Side-chain changes in a minibinder against a cobalamin-binding protein

A loop histidine, of the kind that coordinates the cobalt of vitamin B12, marked the site addressed on this cobalamin-binding protein. The binder was a 72-residue miniprotein with three helices.

Target sequence: MSTEILENLKKAVMEYDHEGAATLARKAVEEKVDPLEALNALTVAVRQVGDGFGRGELWLPDLIGAAETMMSVMPILDEEIERKGAKRQSLGTVAIGTVYGDIHTIGKTMVATLLMAEGFTVHDLGINVTAETFVEAVKKYKVDILAMSALMTTTAPEQRKVISALKEKGIRDKVKIMVGGGGITQKFADEIGADGYDPTAPGAAKLARTLVGK

Starting binder sequence: SDPLYDELERLFRQKMATVERIREYDRRGLEGDPESKRLVRRYKALAARFKRVHERFVAKHGGRAMAILFQF

Predicted starting complex, target first:
């Protein structure tokens, strides 16, 4: 019974069945399935889709669809984990967003998806994210890594603004800053005092492990 | 810049917005509501359009397509 629910949950995620995944996640909670086991099943499903994508067997829409489905059910499982006083096992906590004035979403979402597949806890702040919102997320989630995407040279300065705001609040040293996007370069990342830069989503996922010492 | 990339971004944002609306119905236990079912059909239509535009994007950019899409 509980094994069947977990297998069906994985299948729903891999098939991008949002309604089925939500129903199964609620059913798992109602039937006292271990929410950490359910979370692991979701992570495995996304990793399997990511592996199939890397082998050329699946396409970008498949990876995005699986990630969107996982994100839609995560609140259900997180609520139950918290209620039980349990703690999910992760490599660290990441907050990620596309900076203010920038609405590019695909690359940022790919970074978030690959980070989840690596075993990070990810808080996706979305797009057009103000410096104030980034700073509040760092404090609220006690993040290990703040990741910022800027795909335009006109929005890239927002990454500097966020780093400056963290310094002003006295918390710059409590978080690693990872930056990327087509609007910036390694030189710019160094100039603004970021802890890491990568031009690509797969590289960013590997860089995140390095930043947290894994 | 690239109209196909811009279309992919536009479609992706529409998909995300549609999913969030579906989640609102799911949180209320209203997944059987006619509006929720309409949103699921819209999501599926957007996903299919995204896939078709993605195929054209890959055809246009060849081996560079993933590098462009995977920009952090």
């Amino acid at each position: 019974m509980s094994t069947e629910i977990l297998e069906n949950l994985k299948k729903a995620v891999m098939e991008y069945d949002h309604e089925g995944a939500a129903t199964l996640a609620r059913k798992a909670v109602e039937e006292k399935v271990d929410p950490l086991e359910a979370l692991n099943a979701l992570t495995v499903a996304v990793r399997q889709v990511g592996d199939g994508f890397g082998r050329g067997e699946l396409w970008l829409p498949d990876l995005i669809g699986a990630a969107e489905t996982m994100m839609s059910v995560m609140p259900i499982l997180d609520e139950e984990i918290e209620r039980k006083g349990a703690k999910r096992q992760s490599l660290g906590t990441v907050a990620i967003g596309t900076v203010y004035g920038d609405i590019h979403t695909i690359g940022k979402t790919m970074v978030a998806t690959l980070l989840m597949a690596e075993g990070f806890t990810v808080h996706d702040l979305g797009i057009n994210v103000t410096a104030e919102t980034f700073v509040e997320a760092v404090k609220k989630y006690k993040v290990d890594i703040l990741a910022m995407s800027a795909l335009m040279t006109t929005t890239a300065p927002e990454q500097r603004k966020v780093i400056s705001a963290l310094k002003e609040k006295g918390i710059r040293d409590k978080v690693k800053i990872m930056v990327g996007g087509g609007g910036i370069t390694q030189k710019f990342a160094d100039e603004i005092g970021a802890d890491g830069y990568d031009p690509t989503a797969p590289g960013a996922a590997k860089l995140a492990r390095t930043l947290v010492g894994k | 810049s690239d109209p196909l990339y811009d279309e992919l971004e536009r479609l992706f944002r529409q998909k995300m917005a549609t999913v969030e609306r579906i989640r609102e119905y799911d949180r209320r236990g209203l997944e059987g509501d006619p509006e929720s079912k309409r949103l699921v059909r819209r999501y599926k239509a957007l996903a299919a359009r995204f896939k078709r535009v993605h195929e054209r994007f890959v055809a246009k950019h060849g081996g560079r397509a993933m590098a462009i899409l995977f920009q952090f």

No binding was measured, and every structure and effect described here was predicted. At the start, the binder's first helix ran past the target's His104 and Ile106, its second lay against the target's Trp59, Pro61 and Glu68, and its final residue reached the target's strands. Each round was compared with the working design, the best variant up to that point.

Round 1. Changing phenylalanine 70 to glutamate improved predicted binding. In the third helix, the ring had rested against the target's Phe53, Met110 and Pro202. Glutamate kept only Pro202 and a backbone hydrogen bond with target Ala201, while binder Arg13 and Phe50 reached target Ile127 and Leu60, respectively. The local contacts did not explain the gain. Glu70 was carried forward.

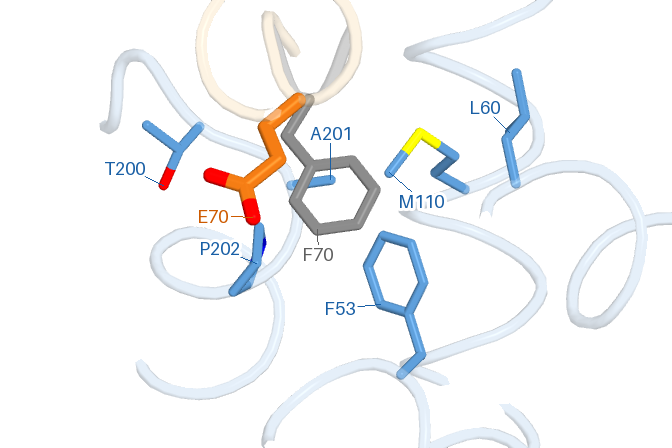
Phenylalanine 70 to glutamate, with the old side chain gray, the new one orange and target residues, including Phe53, Met110 and Pro202, blue. These views use one predicted model apiece and draw its polar contacts as dashes; some don't hold up in repeat predictions, and the text doesn't count them.

Round 2. Predicted binding after changing arginine 23 to tyrosine and aspartate 26 to tryptophan was far weaker. In the first helix, Arg23 had leaned on target Met71, and Asp26 had grazed target Ala22 and Arg26. The variant could not be placed reliably. Two large rings may have crowded this surface, but neither could be blamed separately, and both were dropped.

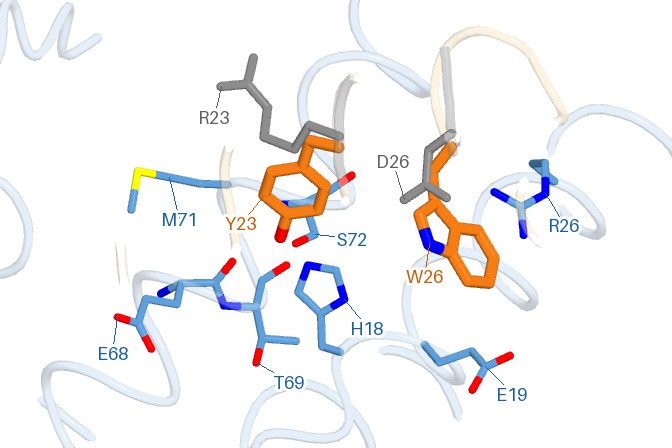
Arginine 23 to tyrosine and aspartate 26 to tryptophan, overlaid on the earlier pose near target Arg26, Met71 and Ser72.

Round 3. The outcome of tyrosine 5 to isoleucine was a large loss in modelled engagement. This first-helix tyrosine had only brushed the target's His104, Ile106 and Leu151, yet no dependable complex emerged without it. Such light contacts did not account for the size of the loss. Tyr5 stayed.

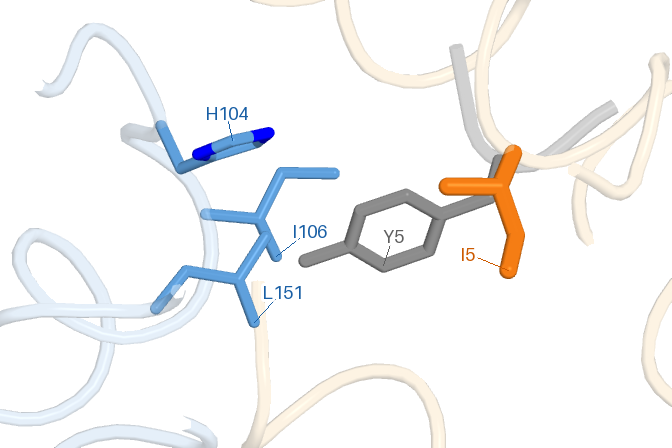
Tyrosine 5 to isoleucine beside target His104, Ile106 and Leu151.

Round 4. Changing aspartate 26 to valine brought an improvement in computed binding. Where aspartate had hardly met the target, valine settled against its Ile76 and made a backbone hydrogen bond to its Arg26. Binder Arg23 also bonded to the backbone of target Met71, and binder Arg27 reached target Pro75. A compact nonpolar group probably suited this patch, and Val26 was kept.

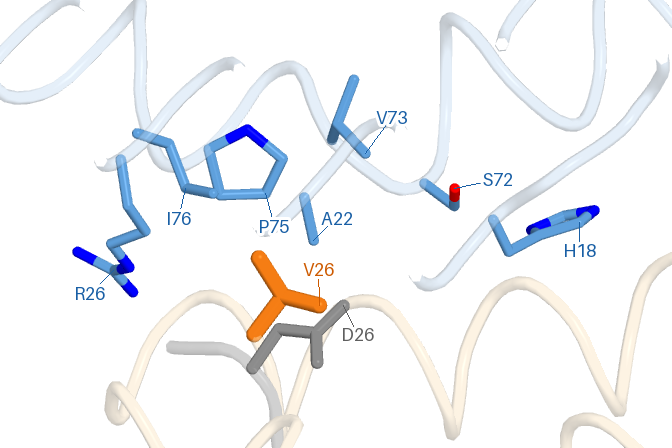
Aspartate 26 to valine near target Arg26, Pro75 and Ile76.

Round 5. Expected binding after arginine 23 to lysine was about the same. Lysine lost the hydrogen bond to the backbone of target Met71, but still lay along the target's Met71 and Ser72 and added Pro75. The extra packing may have offset the lost bond. The working design retained arginine.

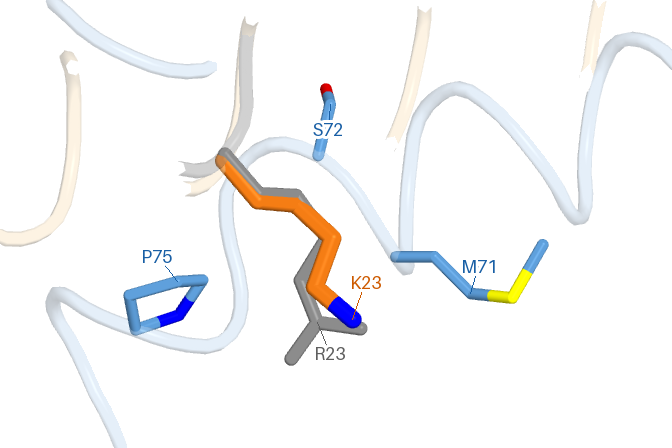
Arginine 23 to lysine with target Met71, Ser72 and Pro75.

Round 6. The outcome of serine 36 to tyrosine was an improvement in predicted engagement. Serine, in the second helix, had made no lasting contact with the target. Tyrosine reached target Glu19, which also gained a salt bridge with binder Lys37. The longer side chain apparently extended the interface, and it joined the working design.

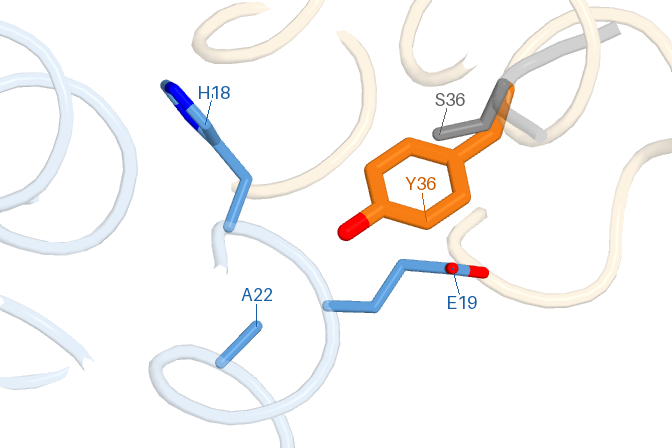
Serine 36 to tyrosine near target His18, Glu19 and Ala22.

Round 7. Changing methionine 66 to glutamine and phenylalanine 72 to tryptophan gave no clear shift in predicted binding. In the third helix, glutamine kept target Phe53 but lost Trp59. At the terminus, tryptophan occupied the same pocket by the target's strands, added Gly107 and Ala147, and exchanged a hydrogen bond to the Pro199 backbone for one to the Asp198 backbone. Opposing effects may have cancelled. The pair was not adopted.

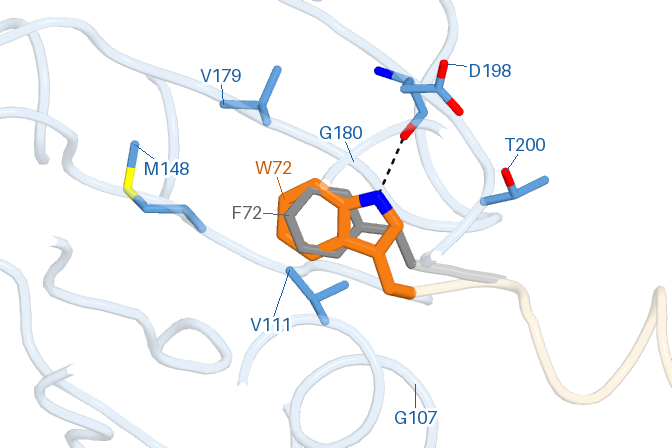
Phenylalanine 72 to tryptophan among target Gly107, Val111, Met148 and Asp198.

Round 8. Modelled binding after glutamate 9 to threonine was essentially the same. This first-helix glutamate had hydrogen-bonded to the target's Thr105 and Ile106, which the shorter threonine only skimmed. Binder Arg13 also lost its bond to target Ile103. New packing elsewhere, including binder Phe50 against target Ile64, may have compensated. Glu9 remained.

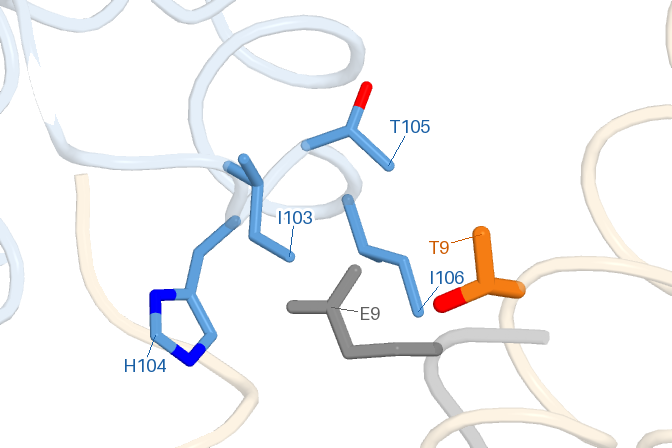
Glutamate 9 to threonine beside target His104, Thr105 and Ile106.

Round 9. The outcome of leucine 69 to tyrosine was no real change in computed engagement. Leucine, in the third helix, had touched the target's Leu60 and Ile106. Tyrosine traded Ile106 for Phe53 and hydrogen-bonded to the Leu60 backbone, seemingly an even exchange. Leucine was retained.

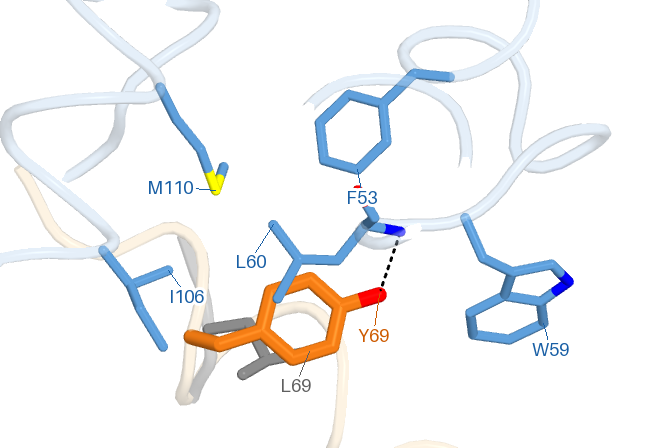
Leucine 69 to tyrosine with target Phe53, Leu60 and Ile106.

Round 10. Changing valine 19 to isoleucine left predicted binding about level. Both side chains met target Glu68 from the first helix, and isoleucine's extra carbon also reached target Met71. The added contact brought no evident benefit, so valine stayed.

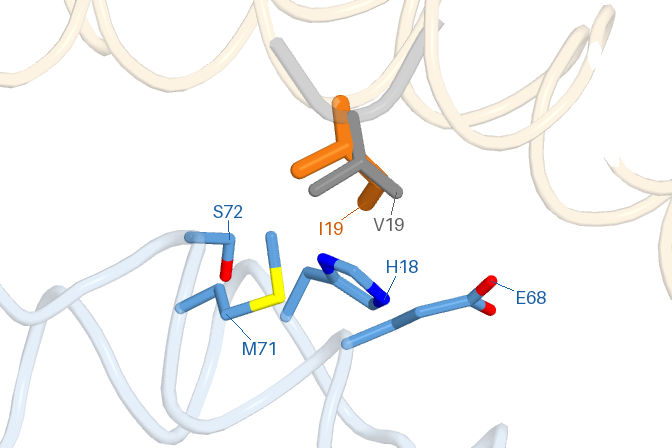
Valine 19 to isoleucine near target Glu68 and Met71.

Round 11. Computed binding after lysine 51 to threonine was much the same. Lysine had rested on target Pro61 from the second helix, whereas threonine scarcely reached it, suggesting that this contact contributed little. The change was set aside.

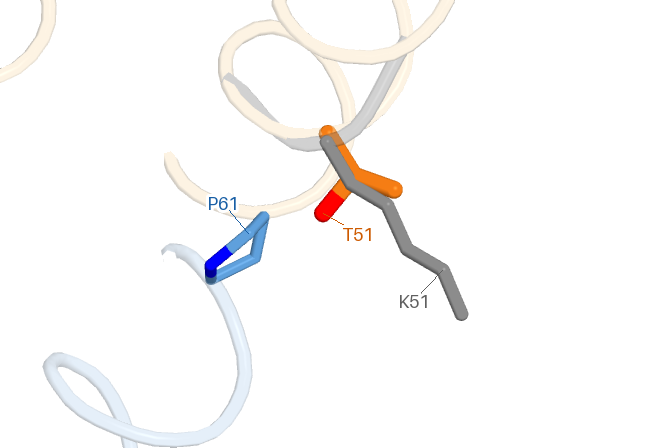
Lysine 51 to threonine beside target Pro61.

Round 12. The outcome of histidine 54 to arginine was a large loss in predicted engagement. This second-helix histidine had nestled against the target's Trp59, Leu60 and Pro61. With arginine, the binder's position became uncertain. A long, charged side chain probably fitted this largely nonpolar patch poorly, and His54 was retained.

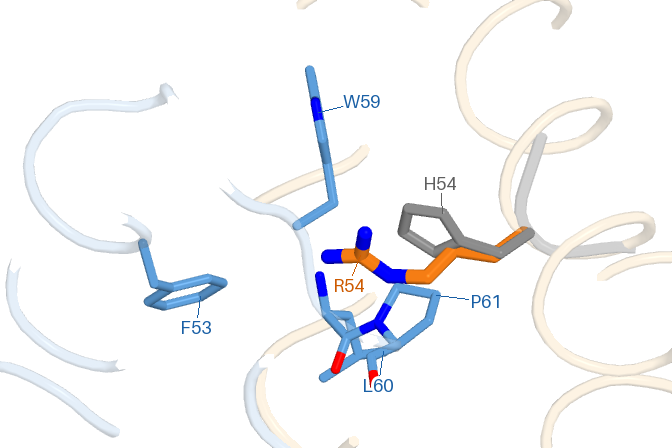
Histidine 54 to arginine, overlaid on the earlier pose with target Trp59, Leu60 and Pro61.

Round 13. Changing histidine 54 to isoleucine and phenylalanine 72 to isoleucine produced a decline in modelled binding. Ile54 kept target Pro61 but lost Trp59 and Leu60. Ile72 stayed in the pocket and gained target Ala147, but lost the target's Met148, Met178, Thr200 and Ala204. Branched chains seemed to cover both sites less fully than rings, although their effects could not be separated. Neither was kept.

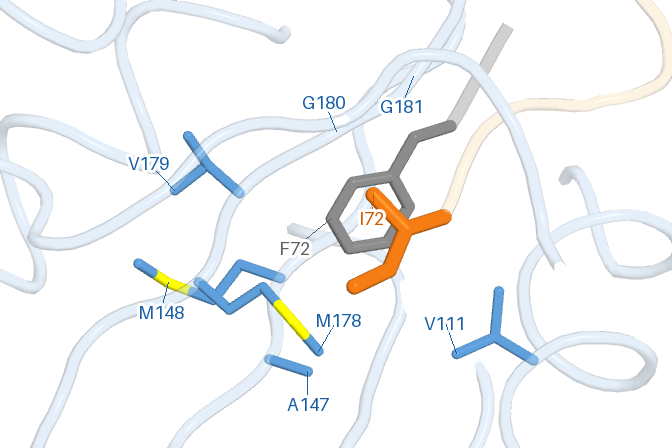
Phenylalanine 72 to isoleucine among target Val111, Ala147, Met148 and Met178.

Round 14. Predicted binding after tyrosine 43 to tryptophan was far stronger. From the second helix, tyrosine had contacted the target's His18 and Glu68 and hydrogen-bonded to the latter. Tryptophan preserved these interactions and spread onto target Tyr16 and Gly65, while binder Val40 met target His18. The indole likely helped by offering a broader surface while still donating a hydrogen bond. Trp43 was carried forward.

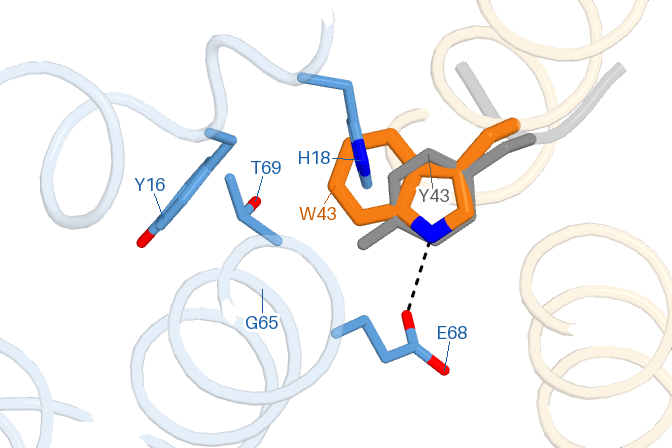
Tyrosine 43 to tryptophan with target Tyr16, His18, Gly65 and Glu68.

Round 15. The outcome of glutamate 31 to aspartate was no appreciable change in expected engagement. Either acid formed a salt bridge from this binder loop to target Arg26, so charge may have mattered more than length. Binder Tyr36 gained a hydrogen bond to the backbone of target His18, while binder Lys37 lost its salt bridge. Glu31 stayed.

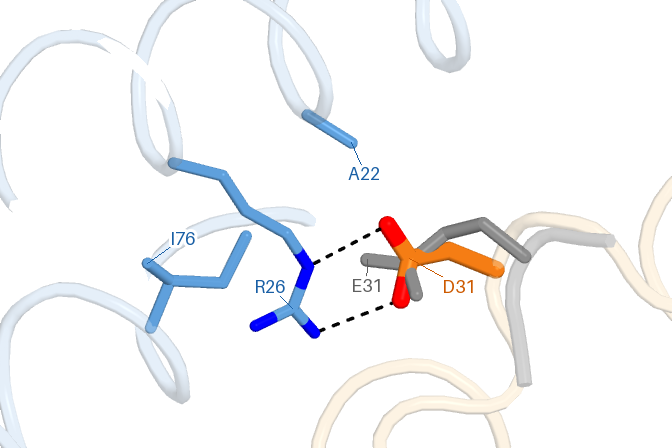
Glutamate 31 to aspartate near target Ala22, Arg26 and Ile76.

Round 16. Changing methionine 66 to leucine gave no clear shift in computed binding. Like glutamine earlier, leucine held on to target Phe53 and lost Trp59, which suggested that the latter contact was dispensable here. The working design kept methionine.

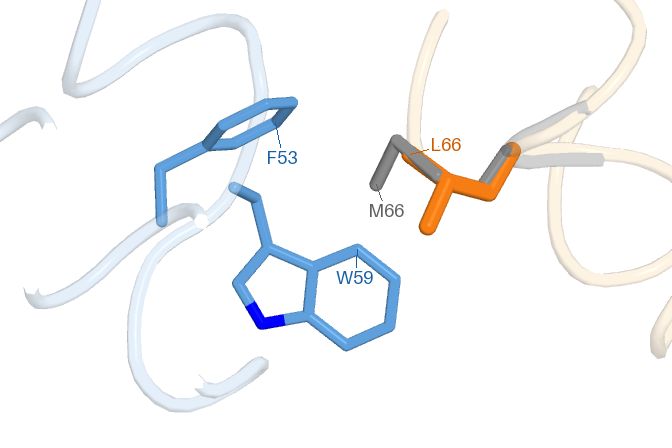
Methionine 66 to leucine beside target Phe53 and Trp59.

Round 17. Predicted binding after phenylalanine 12 to leucine and phenylalanine 72 to tryptophan was stronger. In the first helix, leucine preserved the contacts with the target's Ile64, Thr105, Ile106 and Thr109. Tryptophan again added target Gly107 and bonded to the Asp198 backbone in place of Pro199. Because Trp72 had brought no net gain alongside Gln66, and neither present change was tried alone, credit belonged only to the pair. Both were kept.

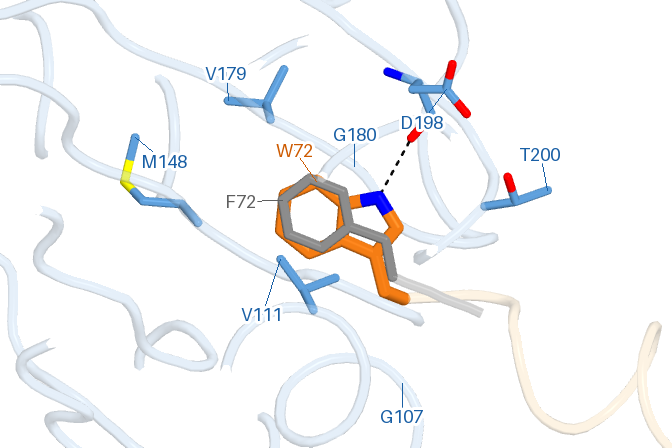
Phenylalanine 72 to tryptophan with target Gly107, Val111, Val179 and Asp198.

The resulting design was the best overall, and its predicted binding was far stronger than that of the start. It carried Leu12, Val26, Tyr36, Trp43, Glu70 and Trp72, and its interface was modelled with confidence.

Final binder sequence: SDPLYDELERLLRQKMATVERIREYVRRGLEGDPEYKRLVRRWKALAARFKRVHERFVAKHGGRAMAILEQW

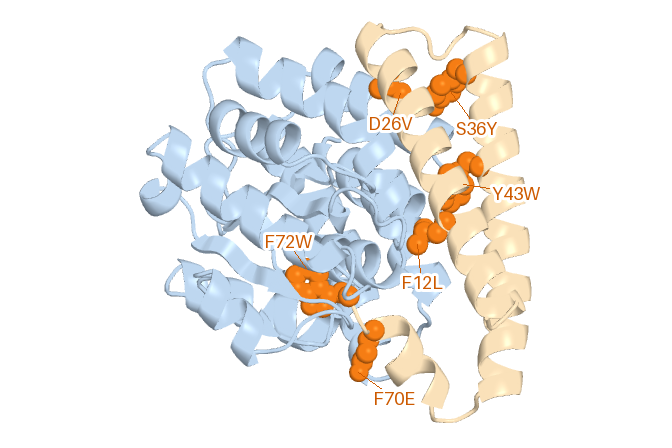
The whole final complex, with the target pale blue, the binder pale orange and side chains that differ from the start as orange spheres.

The predictions favored rings at three binder positions. Tryptophan at 43, against the target's Tyr16, His18 and Glu68, gave the clearest single gain. Histidine at 54 covered the target's Trp59 to Pro61, and phenylalanine or tryptophan at 72 filled the pocket lined by the target's Val111, Met148 and Val179. Around these, they favored a small nonpolar residue at 26, tyrosine at 36, glutamate at 70 and, together with Trp72, leucine at 12. Binder positions 9, 19, 31, 51, 66 and 69 tolerated the alternatives tried, and 23 accepted lysine, so an added or lost contact was a poor guide by itself. The predictions argued against isoleucine in place of Tyr5, arginine at 54, paired bulky aromatics at 23 and 26, and paired isoleucines at 54 and 72.